Engineer: The target is a protein-tyrosine phosphatase from Mucoromycota: MSASWSPSPLIPPFRFGTVEHEVYRGAYPKQRNLRYLKRLKLKTILSLIPDAPDAIFQGFCAQQGIRSIHLPVDKVKDNVPLTYNRAVEAVQVIIDQENLPIYIHCLDGASVTGLVVCCLRKLQTWSVPSAMGEFLR

The starting design is a 66-residue minibinder: MFRLYKSLSEEEKEFVREVVRKVMEKYESEKRDDLLEVVNEAREEYGLSDAEYFLLLLEAAVASVQ

This is the structural model for those sequences.
């Protein structure tokens, strides 16, 4: 009787992770993930995918006041999923504090998103002396 | 600091892109162990402003991962 009702679980997107304070990563969010993402109080979602995000995703962003940034990626031409220019653009979005909190994703949450995070980490490593670290943040 | 980068003109951004190319060429041709060292040499050689240097760091970091 009472067992027929239970609150819907909060399901993070596949391969969801925290890169650093207010910077999150994962796969393309499905409808069941949107309640989880809502709790992050996101200002921006950065989509590194071939085609524009679907209508459910776009509606969610509009409803929550989340800025949806789409950086198209070319999945066909070579084994590298992300061009130099797209990687530079992605890192530029992430380091701009006006965009935080941010959720960065691709389709599977692994290779394209992982490459961007790797670039971010490299930049952060190079900018540490402590003063440069604050500068970048 | 991001604001400093955004203050660069398109001409200044293009100059930094050229510096990135020279840095990567030098790094490869001289078989250097430390790309950041080559970046910092370029900062001094070309007298880069803080904004230009930040953009150089960002672009070189991306180039090194690709």
């Amino acid at each position: 009787m009472s067992a027929s009702w239970s609150p819907s679980p909060l399901i993070p997107p596949f391969r969801f992770g925290t890169v650093e304070h207010e910077v999150y990563r994962g796969a393309y969010p499905k409808q069941r993930n949107l309640r989880y993402l809502k709790r992050l109080k996101l200002k921006t979602i950065l989509s590194l995918i071939p085609d524009a995000p679907d209508a459910i995703f776009q509606g969610f962003c509009a409803q929550q006041g989340i800025r949806s940034i789409h950086l198209p990626v070319d999945k066909v031409k070579d084994n590298v999923p992300l061009t130099y220019n797209r990687a530079v653009e992605a890192v530029q979005v992430i380091i701009d504090q006006e965009n935080l909190p941010i959720y960065i994703h691709c389709l599977d949450g692994a290779s394209v998103t992982g490459l961007v995070v790797c670039c971010l980490r490299k930049l952060q490593t190079w900018s540490v002396p402590s003063a440069m670290g604050e500068f970048l943040r | 600091m991001f604001r400093l980068y955004k203050s660069l003109s398109e001409e200044e951004k293009e100059f930094v892109r050229e510096v990135v190319r020279k840095v990567m060429e030098k790094y490869e041709s001289e078989k250097r162990d430390d790309l950041l060292e080559v970046v910092n040499e370029a900062r001094e050689e070309y007298g880069l402003s803080d904004a230009e240097y930040f953009l150089l760091l960002l672009e070189a970091a991306v180039a090194s991962v690709q």

How does it sit?

Analyst: Mainly on its third helix, where F54, L58, A61, V62 and V65 meet a largely nonpolar target surface including V88, I95, C119 and L123. The target's Y84 and W126 each touch several binder residues, and the binder's opening loop reaches target Q92 and D96. All structures and binding outcomes here are computed predictions, not measurements.

Engineer: Does the first trial, K6P with L35A and L58F, do anything to binding?

Analyst: Yes, it greatly weakens predicted binding. Binder K6 formed a salt bridge with target D96, L35 touched target W126, and L58 nestled against target V88, V91 and L123. No reliable pose emerges, and no single change can be blamed.

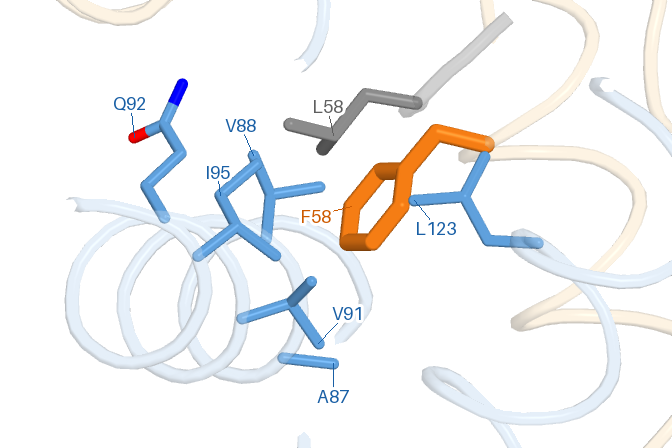
L58F near target V88, V91 and L123, with the old side chain gray, the new one orange and target residues blue. The close-ups each come from a single predicted structure, whose polar contacts are dashed; some don't hold up in repeat predictions, and the text doesn't count them.

Engineer: After E59K, does the binder hold on more or less avidly?

Analyst: Much more avidly, by prediction, so this becomes the working design. The third-helix lysine keeps the backbone hydrogen bond to target Y84 and contact with V88, but loses glutamate's other Y84 contacts. Binder S64 and V65 gain target W126 and K122 respectively, so the helix may sit better.

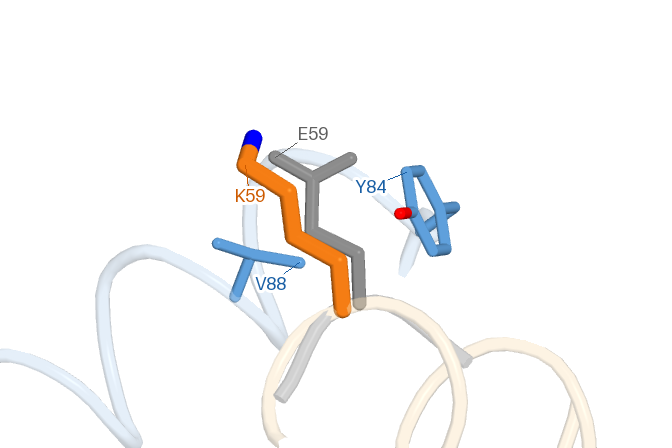
E59K beside target Y84 and V88.

Engineer: Which way, if any, would L57F, A60W and A61W move binding?

Analyst: Sharply downward in the model, with no dependable pose. All three original residues touched target W126, and three aromatic replacements probably overcrowd it.

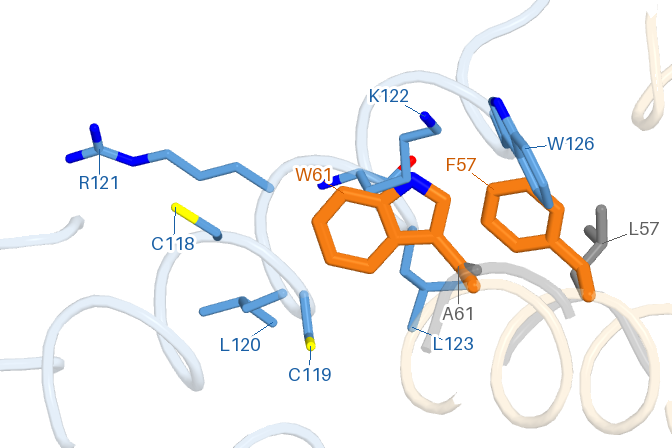
A61W and L57F laid onto the earlier pose, near target K122, L123 and W126.

Engineer: Estimate whether A61F alone improves, impairs or maintains binding.

Analyst: It is expected to impair it severely. Alanine fitted against target K122, L123 and W126, whereas the variant finds no convincing placement. There is probably no room for a ring.

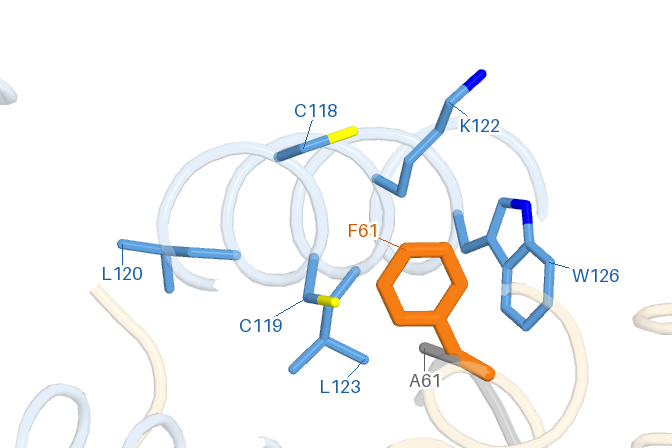
A61F among target K122, L123 and W126.

Engineer: True or false: L55I changes binding very little.

Analyst: False; predicted binding deteriorates. Either third-helix side chain only grazes target Q92, but binder V62 loses target A87. Isoleucine branches close to the backbone, which may suit the helix less.

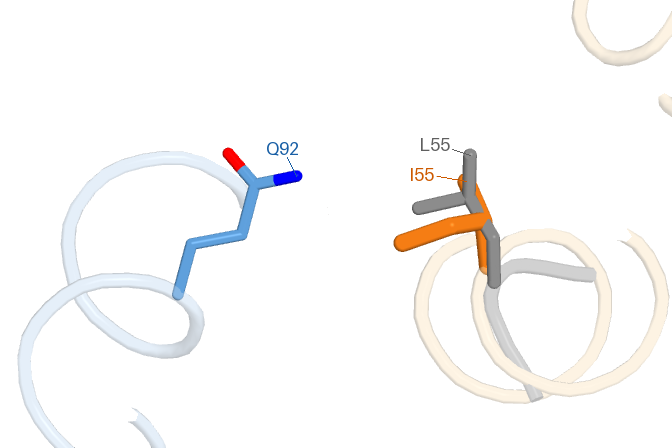
L55I beside target Q92.

Engineer: Does F2L affect binding at all?

Analyst: Not really; it is predicted to be neutral and is not kept. In the opening loop, leucine rests on target I95, which phenylalanine only brushed, without evident benefit.

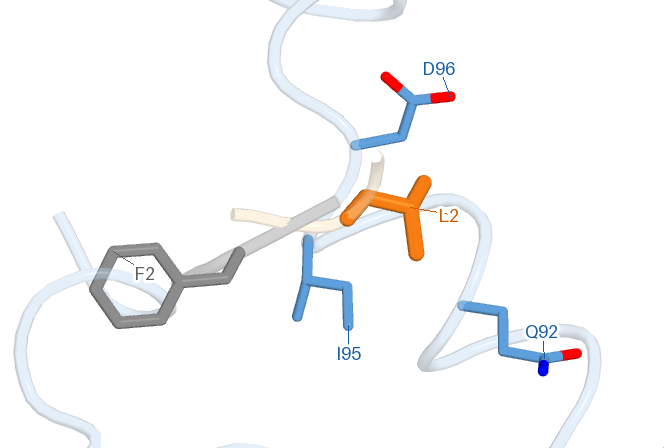
F2L near target Q92, I95 and D96.

Engineer: With L4S, K13R and V20H, is binding tighter or looser?

Analyst: Tighter, the model suggests, and all three join the working design. Binder positions 4, in the loop, and 13, in the first helix, make no lasting target contact before or after. Histidine 20 skims target Y84, as valine did. The contacts don't explain the gain.

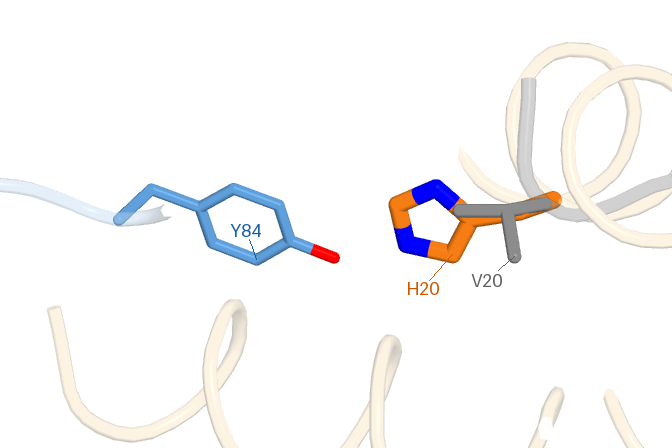
V20H beside target Y84.

Engineer: In what direction would L36K, A61Q and S64K take binding?

Analyst: Steeply downward, by prediction, leaving no trustworthy pose. Second-helix L36 and third-helix A61 and S64 all lay against target W126. Long polar replacements may be hard to bury around that ring, though their effects can't be separated.

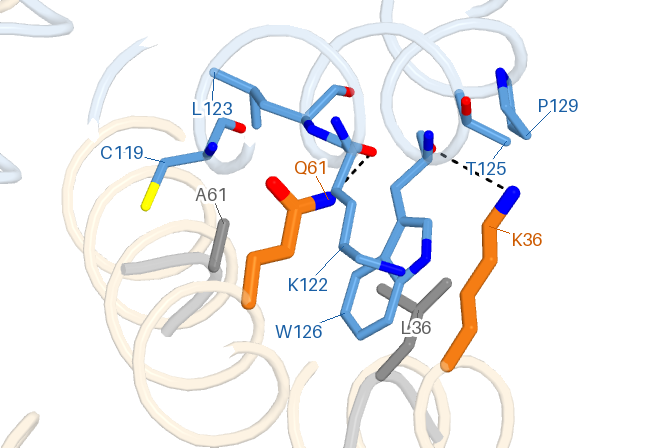
A61Q and L36K near target K122, L123 and W126.

Engineer: Would you expect V62F to improve, impair or maintain binding?

Analyst: The prediction is that it impairs it. Valine touched target Y84, V88 and C119; phenylalanine gives up V88 and adds L82, T83, A87 and L115. The binder shifts and its K6 loses the salt bridge to target D96, suggesting that the ring fits only by displacing the helix.

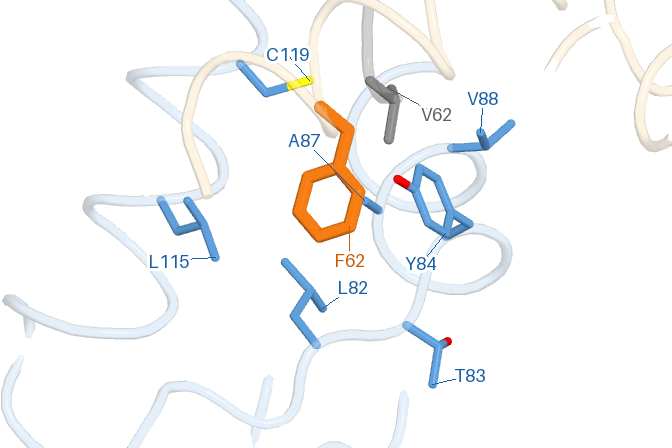
V62F among target L82, Y84, A87, V88, L115 and C119.

Engineer: True or false: F2E, L57Y and A63R together make little difference.

Analyst: False; modelled binding falls greatly. Glutamate 2 loses phenylalanine's contact with target I95, while arginine 63 retains alanine's with target Y84. Tyrosine 57 stays on target W126 and adds hydrogen bonds to the backbone there and at L123. New charges beside nonpolar surface may outweigh those bonds, but no change is isolated.

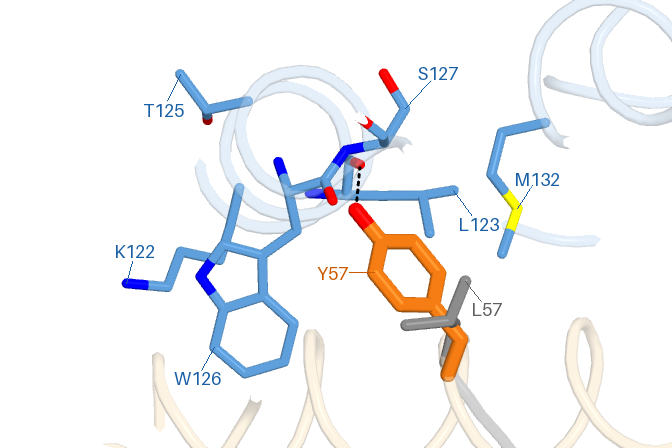
L57Y near target L123, W126 and S127.

Engineer: Does L36H do anything to binding?

Analyst: Not really; the computed effect is neutral, so leucine stays. Histidine preserves the contact with target W126 and adds a hydrogen bond to its backbone, perhaps just repaying the cost of taking a polar group out of water.

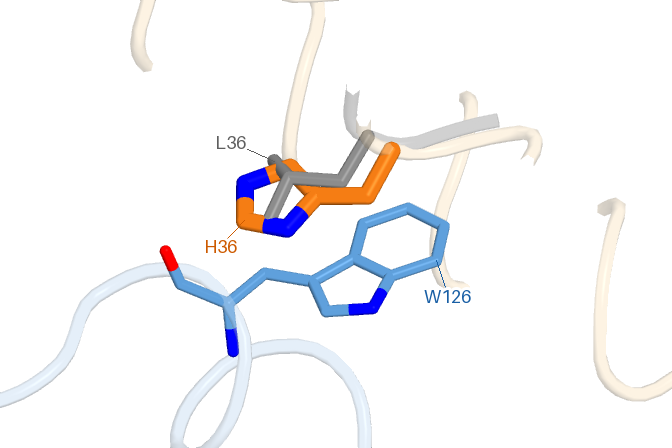
L36H beside target W126.

Engineer: After Y5Q, L58N and A60M, is binding more or less avid?

Analyst: Far less avid in the model, which offers no credible pose. Binder Y5 covered target Q92 and I95, A60 met target W126, and L58 lay on target V88, V91 and L123. Polar asparagine on that greasy patch is a plausible cause, though the others may contribute.

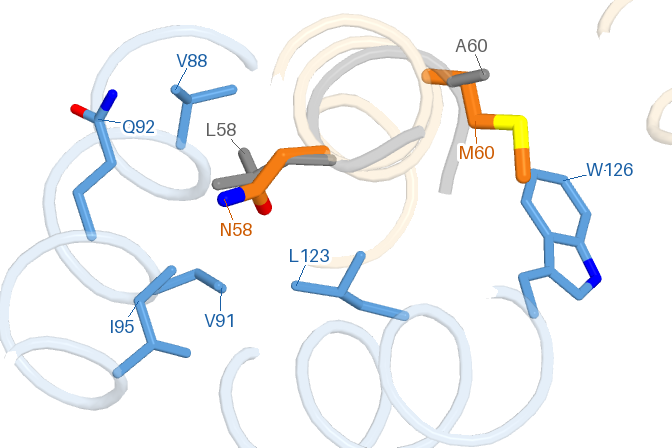
L58N and A60M laid onto the earlier pose, near target V88, V91, L123 and W126.

Engineer: Where, if anywhere, does F2Y move binding?

Analyst: Predicted binding stays put, and phenylalanine remains. Tyrosine only brushes target I95, where phenylalanine sits in the working design, so close packing there seems dispensable.

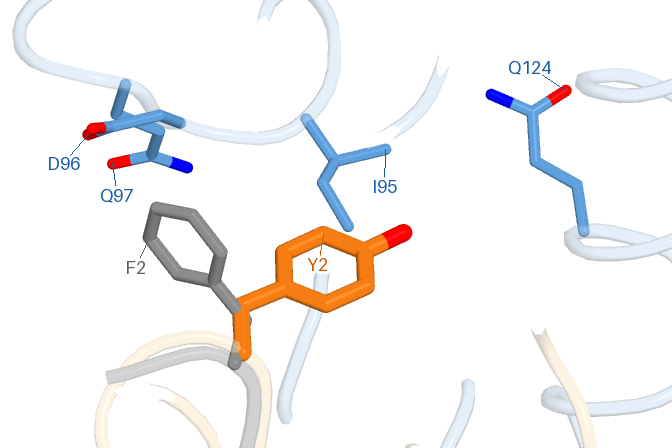
F2Y near target I95, D96 and Q97.

Engineer: What is your estimate for L55K: better, worse or unchanged?

Analyst: Much worse, by prediction. Lysine hydrogen-bonds to target Q92, which leucine hardly reached, but binder L58 trades target L123 for Q92. A polar bond may be poor compensation for that nonpolar packing.

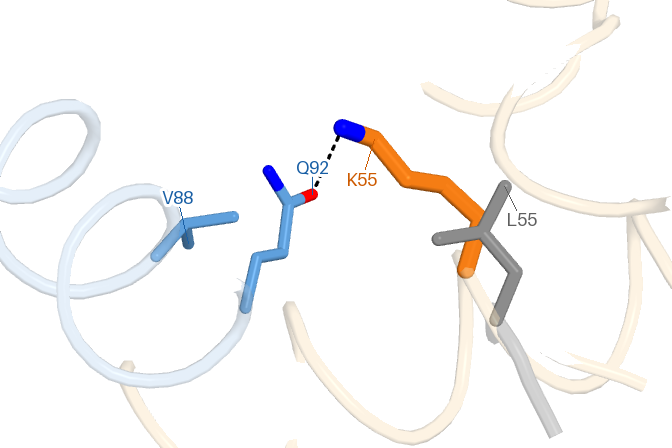
L55K near target V88 and Q92.

Engineer: True or false: Y5H leaves binding close to that of the working design.

Analyst: False; computed binding drops steeply. Histidine keeps target Q92 but loses I95, suggesting that this loop position needs tyrosine's larger ring to span both.

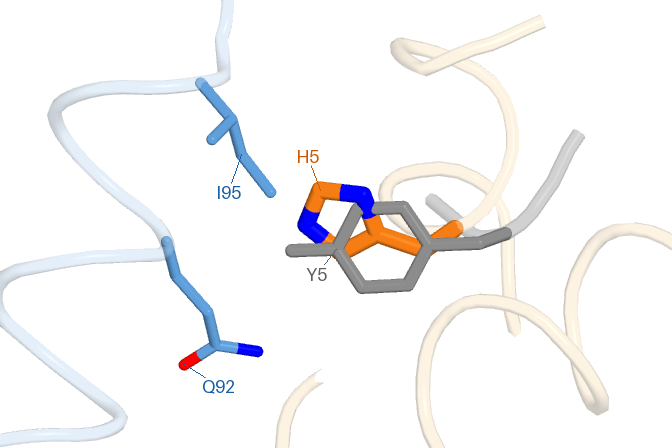
Y5H beside target Q92 and I95.

Engineer: Does L58K have any effect?

Analyst: Yes, it weakens predicted binding drastically, and no reliable placement remains. Leucine's target partners, V88, V91 and L123, are all hydrocarbon side chains, so lysine's charge would probably be buried without a partner.

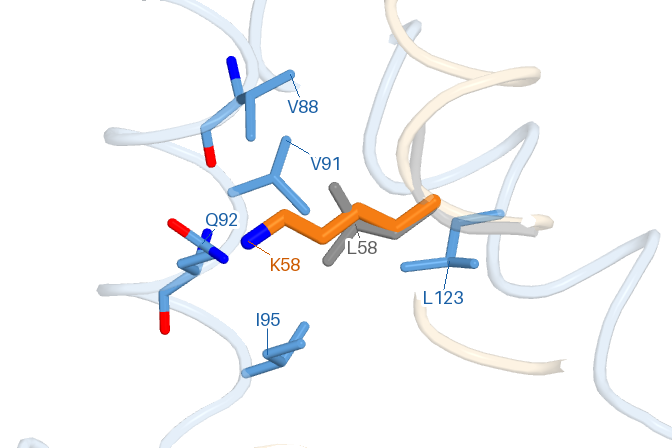
L58K laid onto the earlier pose, among target V88, V91 and L123.

Engineer: After Q66L, does the binder grip more or less firmly?

Analyst: More firmly, the model indicates, and the change is kept. The terminal glutamine only skimmed the target, whereas leucine settles on its Y84 and L115, and binder V62 regains target A87. Leucine plausibly extends the third helix's hydrophobic face.

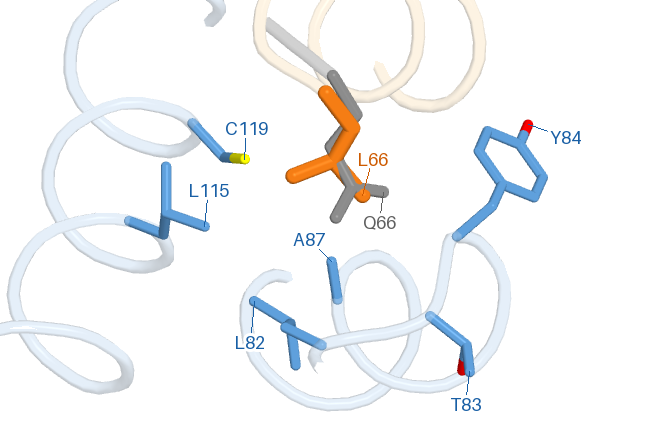
Q66L near target Y84, A87 and L115.

Engineer: Which design is best overall?

Analyst: The one carrying L4S, K13R, V20H, E59K and Q66L, predicted to bind far better than the start: MFRSYKSLSEEEREFVREVHRKVMEKYESEKRDDLLEVVNEAREEYGLSDAEYFLLLLKAAVASVL

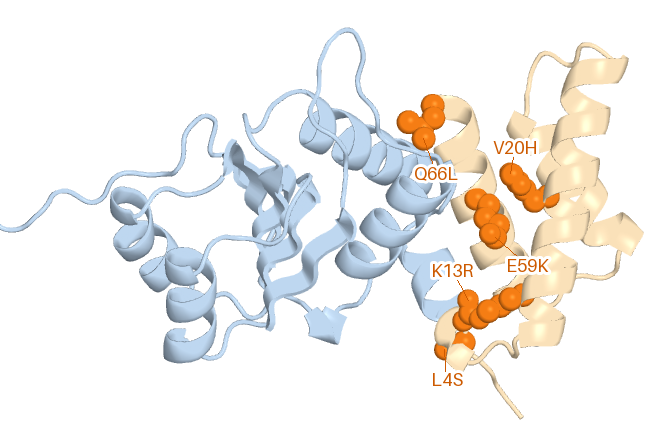
The final complex, with the target pale blue, the binder pale orange and side chains that differ from the start as orange spheres.

Engineer: So what does this target want from a binder?

Analyst: The predictions favor a closely fitted, mostly nonpolar helix face. On the binder, that means leucine at 58 against target V88, V91 and L123, small alanine at 61 beside target W126, compact valine at 62, and leucine at 66 reaching target Y84 and L115. Around that core they prefer lysine to glutamate at 59, tyrosine to histidine at 5, and leucine at 55 despite its slight contact. Binder position 2 tolerates leucine or tyrosine, and 36 tolerates histidine.

They disfavor bulky rings at 61 or 62 and lysine at 55 or 58. They also give little reason to trade snug packing for extra hydrogen bonds, since the variants adding them at 36, 55 or 57 show no predicted gain.